How does a small protein hold on to a surface that is mostly greasy but edged with charge? That is the problem at this site on thioredoxin from *Ruminiclostridium sufflavum*, a member of a family of small redox proteins. Aliphatic side chains sit beside a glutamate, several small polar residues and exposed loop backbone, so a binder has to cover grease without leaving the polar groups unanswered. Our binder is a nanobody. Everything I describe, structures and binding effects alike, is computed; nothing here has been measured.

Target, thioredoxin: MPVRITENNFKQEILQSRIPVLVEFFTDGCVTCKKFSPLLAEIEEEFKGRVRVYKINANINEKLVAEYTILSAPSLLFFSSGKEIERKTGIYAKEQIAETLNKILEESK

Starting nanobody: QVQLVESGGGLVQPGRSLRLSCAASGYTGIIIYMAWYRQAPGKQRELVASIWVSGRTYYADSVKGRFTISRDNGKNTVYLQMNSLKPEDTAVYYCNVLLGQYWGQGTQVTVSS

Computed backbone of the complex, before any changes:
Amino acid sequence: MPVRITENNFKQEILQSRIPVLVEFFTDGCVTCKKFSPLLAEIEEEFKGRVRVYKINANINEKLVAEYTILSAPSLLFFSSGKEIERKTGIYAKEQIAETLNKILEESK
Amino acid sequence: QVQLVESGGGLVQPGRSLRLSCAASGYTGIIIYMAWYRQAPGKQRELVASIWVSGRTYYADSVKGRFTISRDNGKNTVYLQMNSLKPEDTAVYYCNVLLGQYWGQGTQVTVSS
């Protein structure tokens, strides 16, 4: 299960990560976010050791929501070398997310 | 593609009430930040009220106690209940869903005796 992070550890866990990071912004009571939860857990296991997978609760992290201009939940942000390099909003299949992560891993070599 | 449709404007006498609605479409999930702005003739657009998905709200001083913002997260709809309307509230009211980036077409509110 992806660990939840906040404004307090965002810099350390995401911006200073030496491997790519996938972050989901979610909200309480979000049906679509609940559907993503098992997909993200599967992705975290598949990419264990190569990509970090985190979740951020938008209800309590408004500064990050504003800084990254998060329109809606769920939103997936892809970080490499401390920079957001891609984002996906709405519904995506596990395979589409994994494809993006594999591309990022290949390009970060 | 996000689309915003405002409704509920009109011509009313001072002291009366109006309820504005803005429906957002073109997304699945829950929109995190929704706001109402207004623009009177010859003036800059100003923030009237905003609401976060958490329920936290902000109001401009000129409308505090008279206006109430609310939202229906299941419909991605934001409302503005405008009570005790004054001529100074006359403006085009705009819906916004991303801190100034996406705007609706606006709905005219005219308060006049």

Residues are counted straight along each chain. In the starting model, the first binding loop (CDR1) lies over Leu71 and its neighbors, the second (CDR2) faces Glu62 and Asn59, and the third (CDR3) reaches Thr69 and Leu71. Each candidate is compared with the best design so far.

We begin in CDR1 with Y27G/I32V. The binder's Tyr27 rests on target Leu71. Ile32 touches Ala58, Val65, Ile70, Leu71 and Ser72, and its backbone hydrogen-bonds with Leu71. This candidate is predicted to bind worse, so the start remains the best design so far. Gly27 makes no lasting contact, and Val32 keeps its backbone bond but touches only Val65 and Ser72. Lost greasy surface is the likely reason, though Val2 of the binder gains Leu71.

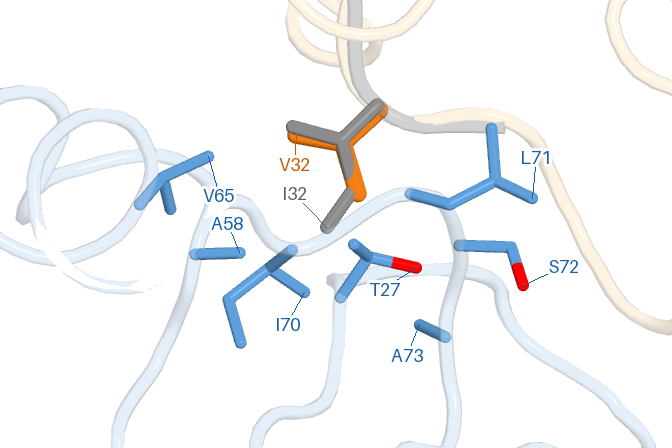
Close-up of I32V, with the old side chain gray, the new one orange and target residues, including Val65, Leu71 and Ser72, blue. In every panel, a dashed line is a polar contact in that particular model; some don't hold up in repeat predictions, and the text doesn't count them.

The next candidate is S54V/L98Q. Ser54 sits against Asn59 of the target, and Leu98 against Thr69. The pair is a much poorer predicted binder, and the best design so far stands. The model gives no reliable placement for either new side chain, so there are no new contacts to read. Losing a polar group beside Asn59 may contribute, but the two substitutions are not separated.

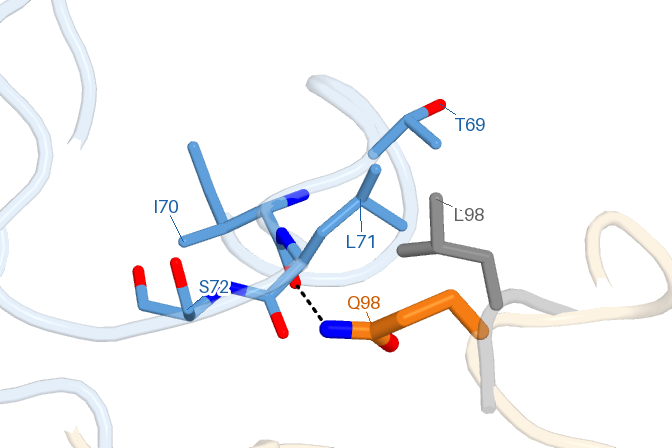
Close-up of L98Q near target residues Thr69, Ile70, Leu71 and Ser72.

Now I31V/I32M, two neighbors in CDR1. Ile31 touches Leu71, while Ile32 has the broad set of contacts we have just seen. By the score this candidate is far inferior, and it is not carried forward. Again the placement is unreliable. Methionine's longer, more flexible chain may suit the space around residue 32 poorly.

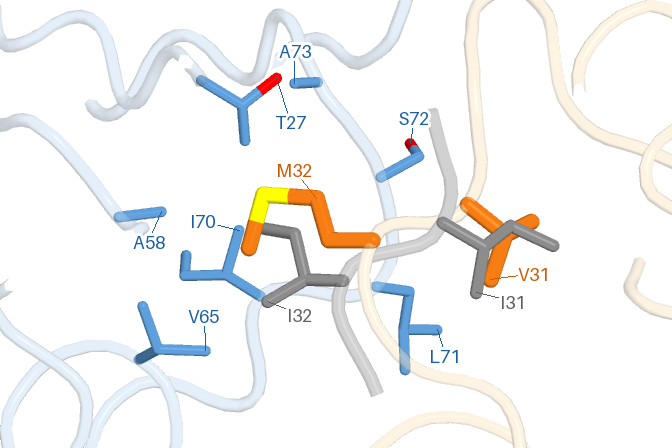
Close-up of I32M and I31V, with target residues including Ala58, Val65, Ile70 and Leu71.

Next, I32L/W52F. Ile32 is as before; Trp52, in CDR2, lies on Glu62 and Val65. This candidate is predicted to bind better and becomes the best design so far. Leu32 keeps the backbone bond and every side-chain contact except Leu71. Phe52 reaches Ala58 and Asn59 as well as Glu62 and Val65. Elsewhere, contact with the target's Thr27 passes from Val53 to Ile30. Phenylalanine, smaller than tryptophan but still aromatic, may fit more closely here, although the gain belongs to the pair.

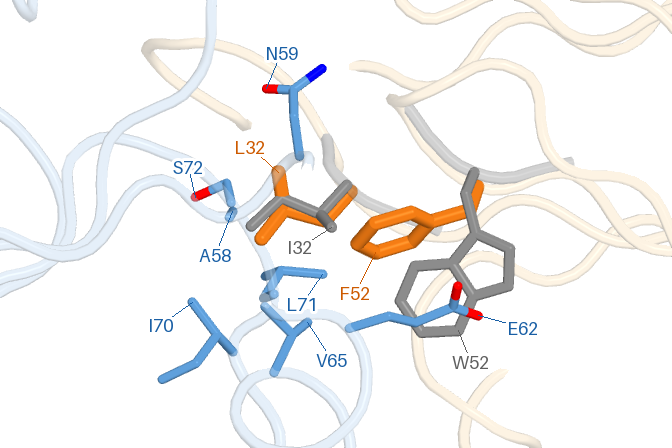
Close-up of I32L and W52F, with target residues including Ala58, Glu62, Val65 and Ile70.

On that background comes G29D/S54N. Gly29 only grazes Thr32, Ala73 and Pro74, and Ser54 only grazes Asn59. The substitutions are computed to be unfavorable, so the best design so far is unchanged. Yet the contacts increase: Asp29 hydrogen-bonds to Ser72 and touches Ala73, while Asn54 hydrogen-bonds to the backbone of Asn59. The contacts do not explain this result; the cost of partly burying a charge is one possibility.

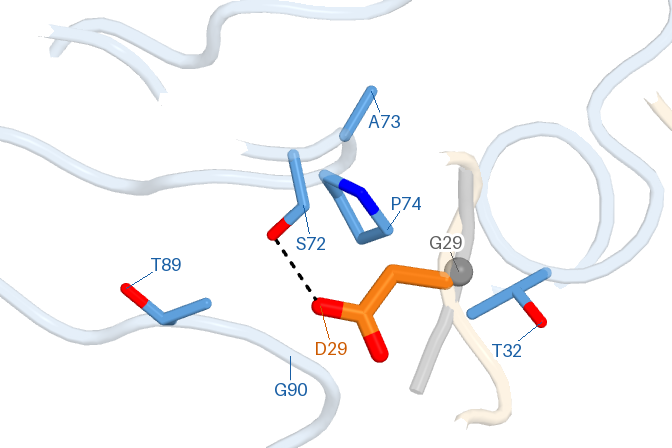
Close-up of G29D, with target residues including Thr32, Ser72, Ala73 and Pro74.

I31L/L98V exchanges one aliphatic side chain for another at both positions. Ile31 makes slight contact with Leu71 and Ser72; Leu98 touches Thr69 and Leu71. The predicted effect is close to neutral, and the best design so far is kept. Leu31 behaves much like Ile31, while Val98 loses lasting contact. Perhaps Leu98 contributes little, unless the two changes offset each other.

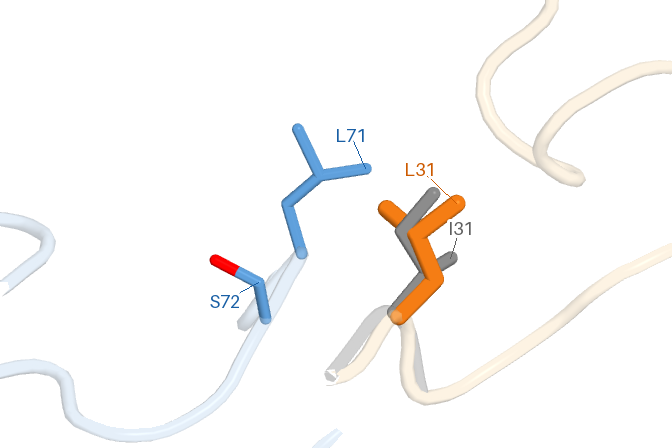
Close-up of I31L beside target residues Leu71 and Ser72.

In I31T/R56E, the second substitution involves charge: Arg56 forms a salt bridge with the target's Glu62. The predicted effect is strongly negative, and the candidate is dropped. Neither new residue has a dependable placement. The simplest inference is that Glu56 would replace an attraction to Glu62 with a repulsion.

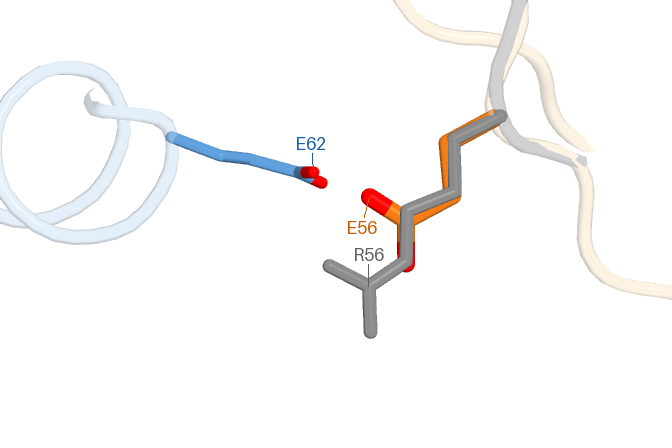
Close-up of R56E, the variant laid onto the earlier design's pose, with target residue Glu62.

Y33E/R56L changes two residues that both meet Glu62. Tyr33 hydrogen-bonds to it and also touches Val65; Arg56 supplies the salt bridge. This is a much poorer predicted binder, and the best design so far stays. The model is not confident about the new arrangement. Glu62 probably loses its positive partner and gains a negative neighbor.

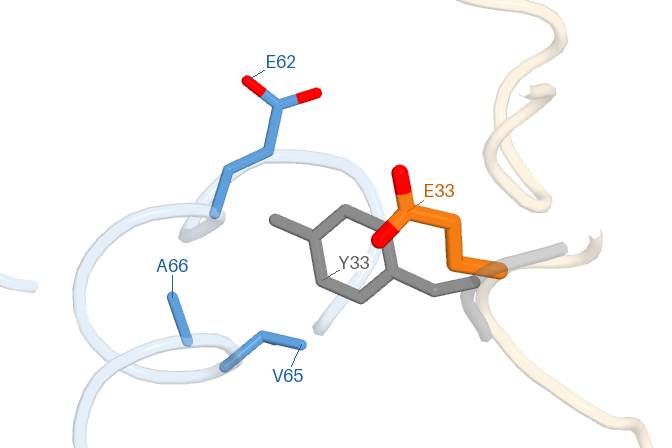
Close-up of Y33E, with target residues Glu62, Val65 and Ala66.

I31F/L99Y puts aromatic rings at two positions. Ile31 grazes Leu71 and Ser72, and Leu99 has no lasting contact. The pair is predicted to bind better and becomes the best design so far. Phe31 settles against Leu71, and Tyr99 touches Thr69 and Ile70. The added aromatic surface is a reasonable explanation, but we cannot divide the credit.

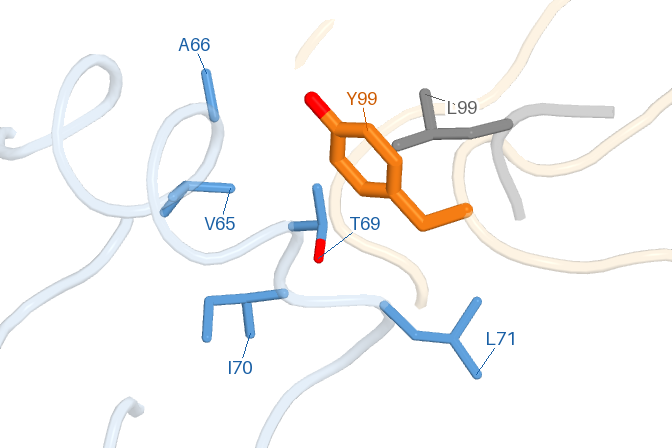
Close-up of L99Y, the old binder laid onto the new pose, with target residues including Thr69, Ile70 and Leu71.

I30L/Y99F is a subtle pair. Ile30 touches Thr27 and Cys30 of the target, and its backbone bonds with Ala73; Tyr99 touches Thr69 and Ile70. By the score the candidate is inferior, so it is not kept. Leu30 retains the backbone bond but loses both side-chain contacts, while Phe99 shifts to Ala66 and Thr69. The lost contacts at residue 30 probably matter, and loss of the tyrosine hydroxyl cannot be excluded.

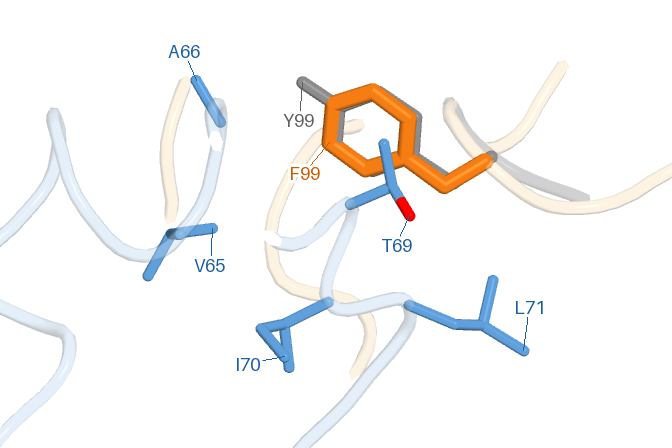
Close-up of Y99F, with target residues including Ala66, Thr69 and Ile70.

Then L32Y/Y33K. Leu32 touches Ala58, Val65, Ile70 and Ser72 and bonds with Leu71 through its backbone; Tyr33 meets Glu62 and Val65. The candidate is computed to be strongly unfavorable, and the best design so far holds. No placement is reliable. Tyrosine is larger and more polar than leucine, so it may not fit the greasy space at residue 32.

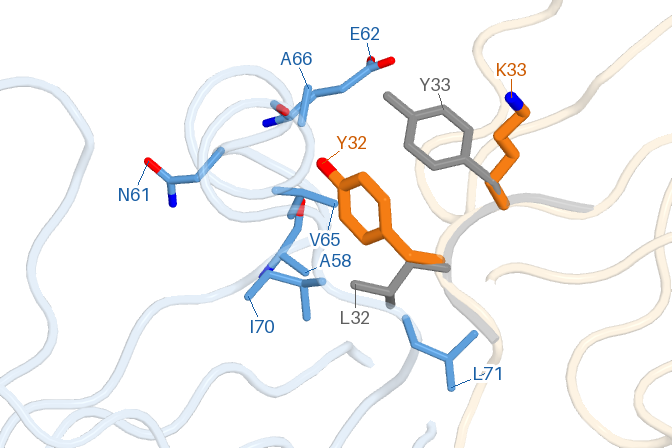
Close-up of L32Y and Y33K, the variant laid onto the earlier design's pose, with target residues including Ala58, Glu62, Val65 and Ile70.

L32I/F52Y revisits two positions. Leu32 has the contacts just described, and Phe52 touches Ala58, Asn59, Glu62 and Val65. This pair is predicted to bind much worse and goes no further. Ile32 gives up Ala58 and Val65 for Leu71. Tyr52 gains a hydrogen bond to the backbone of Ala58, but Ile30 loses Thr27 and Tyr33 loses Glu62. One added polar bond apparently does not repay those losses.

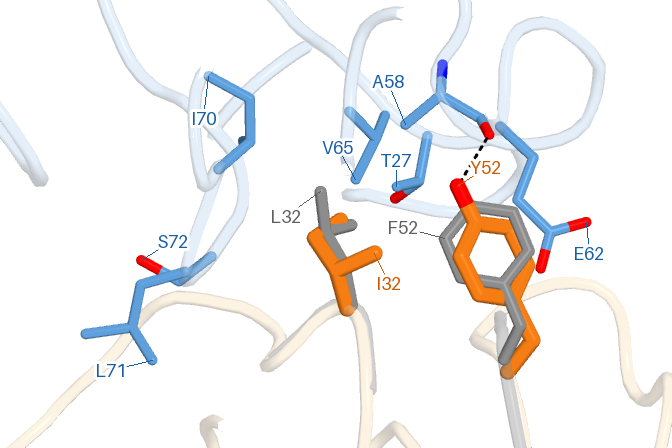
Close-up of L32I and F52Y, with target residues including Ala58, Glu62, Val65 and Leu71.

Consider I30T/Y99H. Ile30 covers Thr27 and Cys30; Tyr99 covers Thr69 and Ile70. The predicted effect is strongly negative, leaving the best design so far in place. Thr30 keeps only the backbone bond with Ala73, and His99 moves to Leu71. Leu32 gains Leu71, while Ser54 loses Asn59. Threonine's smaller, more polar side chain likely gives up useful greasy contact.

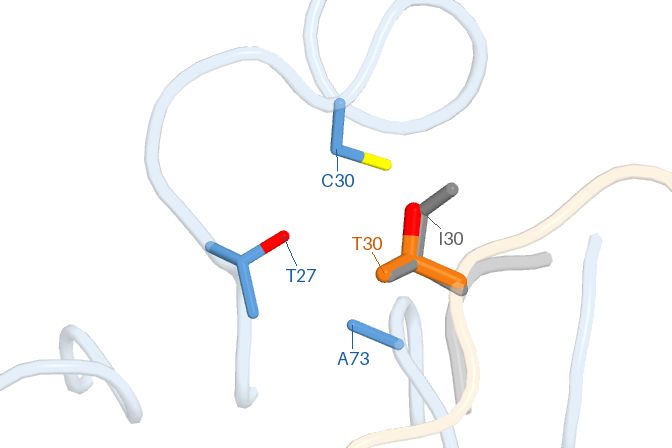
Close-up of I30T, with target residues Thr27, Cys30 and Ala73.

Y99K/G100I stays in CDR3. Tyr99 is as before, and Gly100 only brushes Leu71. This candidate is far inferior by the score and is not adopted. Lys99 holds Thr69 but loses Ile70, and Ile100 finds no lasting contact. Around them, Tyr27 gains Thr89, Leu32 gains Leu71, and Phe31 trades Leu71 for Ser72. A charged, flexible chain is probably a poor substitute for an aromatic ring here.

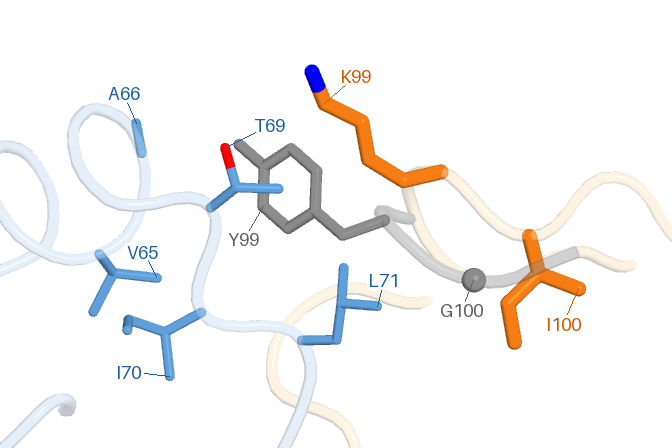
Close-up of Y99K and G100I, with target residues including Ala66, Thr69, Ile70 and Leu71.

Y33E/Y99L removes two tyrosines, one facing Glu62 and Val65, the other Thr69 and Ile70. It is a much poorer predicted binder, and the best design so far remains. Glu33 merely skims Leu71, and Leu99 moves there too. Leu32 and Leu98 also gain Leu71, and Ser54 hydrogen-bonds to Glu62, but Ile30, Phe31 and Phe52 lose contacts with Thr27, Leu71 and Ala58. Repulsion between Glu33 and Glu62 is a likely part of the cost.

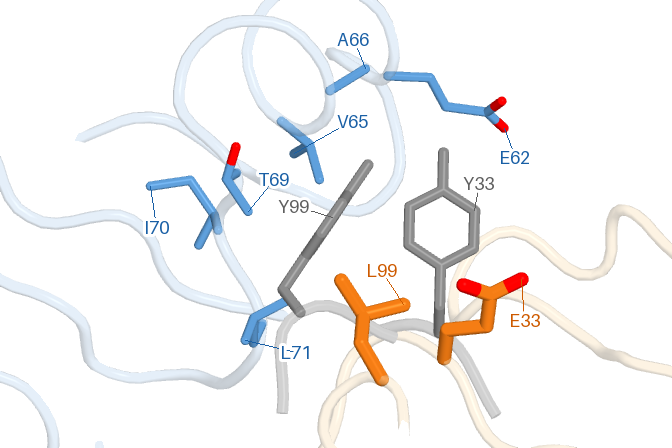
Close-up of Y99L and Y33E, with target residues including Glu62, Val65, Thr69 and Leu71.

For Y27S/V53L, Tyr27 hydrogen-bonds to Ser72 and lies against it, while Val53 touches Thr27 and Asn59 of the target. The pair is predicted to bind far worse, so nothing changes. Its placement is uncertain. Serine lacks tyrosine's broad aromatic surface, which may be part of the loss.

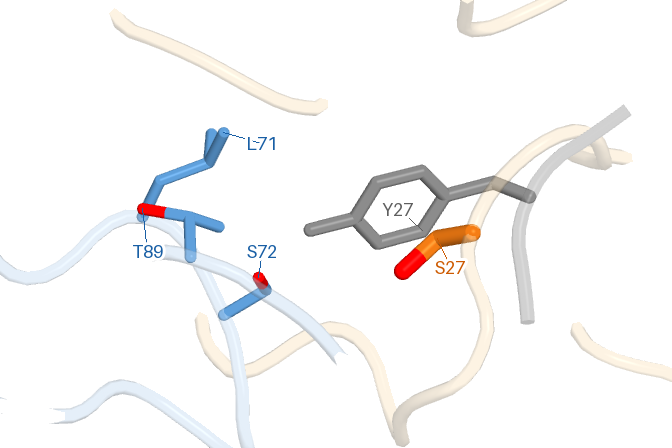
Close-up of Y27S, the variant laid onto the earlier design's pose, with target residues Leu71, Ser72 and Thr89.

F31I/L98G trims two side chains. Phe31 rests on Leu71, and Leu98 only grazes it. The substitutions are computed to be favorable, and this candidate becomes the best design so far. Ile31 and Gly98 make only slight contacts, but Tyr99 now reaches Val65 and Ala66, and Gln101 hydrogen-bonds to the backbone of Thr69. In exchange, Tyr27 loses Ser72 and Thr28 loses a backbone bond to Thr32. Less bulk may let CDR3 settle better.

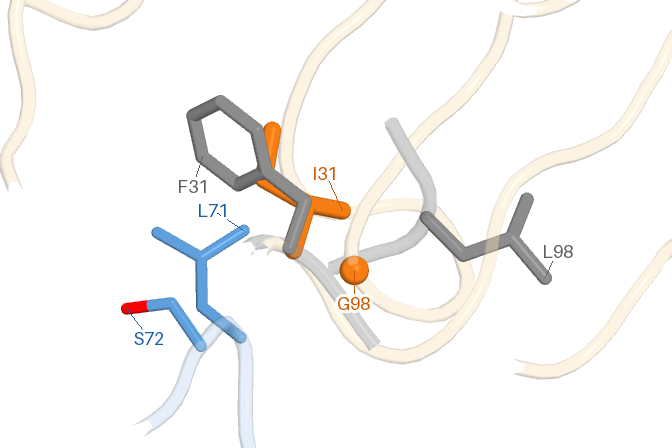
Close-up of F31I and L98G beside target residues Leu71 and Ser72.

L32I/G98Y follows. Leu32 has its familiar contacts, and Gly98 barely meets Leu71. The predicted effect is strongly negative, and the candidate is set aside. Ile32 swaps Ala58 for Leu71. Tyr98 touches Thr69 and Leu71 and hydrogen-bonds to the backbone of Thr69, but Gln101 loses its bond there, Val97 loses Leu71 and Ile30 loses Thr27. The bulk at residue 98 may displace its neighbors.

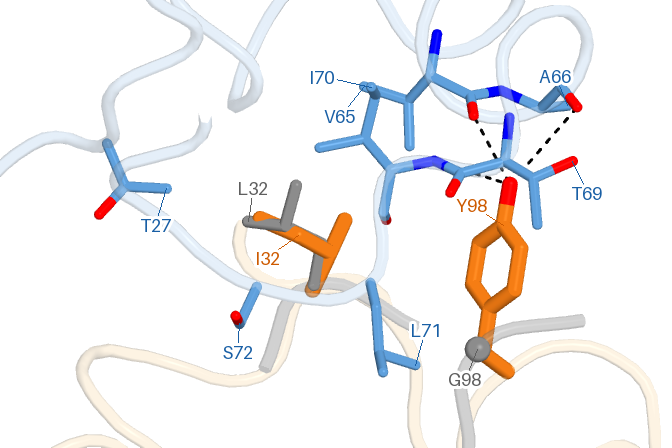
Close-up of L32I and G98Y, with target residues including Val65, Thr69, Ile70 and Leu71.

I30A/Y99V shortens two contact residues. Ile30 touches Thr27 and Cys30, and Tyr99 touches Val65, Ala66 and Thr69. This candidate is predicted to bind much worse and is not carried forward. Ala30 keeps the backbone bond with Ala73 but not the side-chain contacts, and Val99 has no lasting contact. New contacts from Thr28, Phe52 and Gln101 do not make up the difference, probably because too much greasy surface is gone.

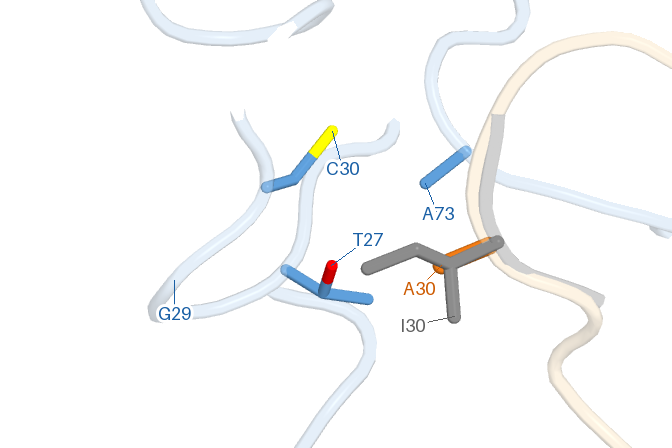
Close-up of I30A, with target residues Thr27, Gly29, Cys30 and Ala73.

The overall best is therefore the F31I/L98G candidate. Relative to the start it carries I32L, W52F, L98G and L99Y, with isoleucine back at residue 31, and it is predicted to bind far better.

Best design: QVQLVESGGGLVQPGRSLRLSCAASGYTGIILYMAWYRQAPGKQRELVASIFVSGRTYYADSVKGRFTISRDNGKNTVYLQMNSLKPEDTAVYYCNVGYGQYWGQGTQVTVSS

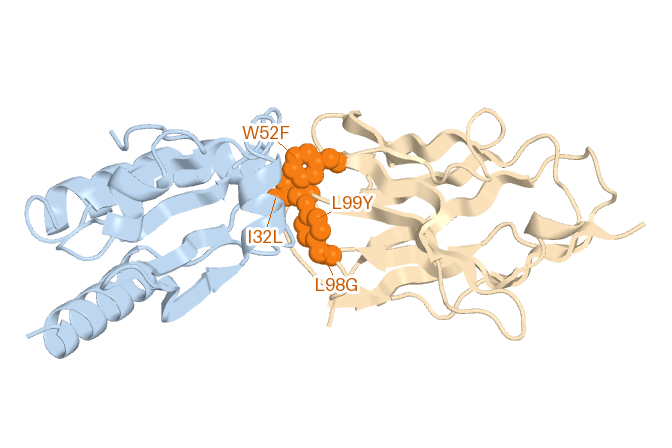
The whole final complex, target pale blue and binder pale orange, with the side chains that differ from the start shown as orange spheres.

What does this target want from a binder? In CDR1, the predictions favor isoleucine at residue 30, against Thr27 and Cys30; leucine, threonine and alanine all keep its backbone bond, yet all score worse in their pairs. They favor leucine at residue 32, where isoleucine, valine, methionine and tyrosine each appear in weaker candidates. Residue 31 is more forgiving: isoleucine, leucine and phenylalanine all occur in competitive designs.

Near Glu62, the predictions favor Arg56 for its positive charge and Phe52 for its aromatic surface. They also favor keeping Tyr33, although it is not a main contact in the final model. An added acid facing Glu62 is best avoided. In CDR3, they favor tyrosine at residue 99, over Val65, Ala66 and Thr69, with little bulk at residue 98 and Gln101 free to bond to the backbone of Thr69.

Since every candidate changes two residues at once, these preferences describe combinations, not proven single effects. And a new hydrogen bond is not enough by itself: several candidates that gain one are still predicted to bind worse, some while losing contacts elsewhere, and one for reasons the contacts do not show.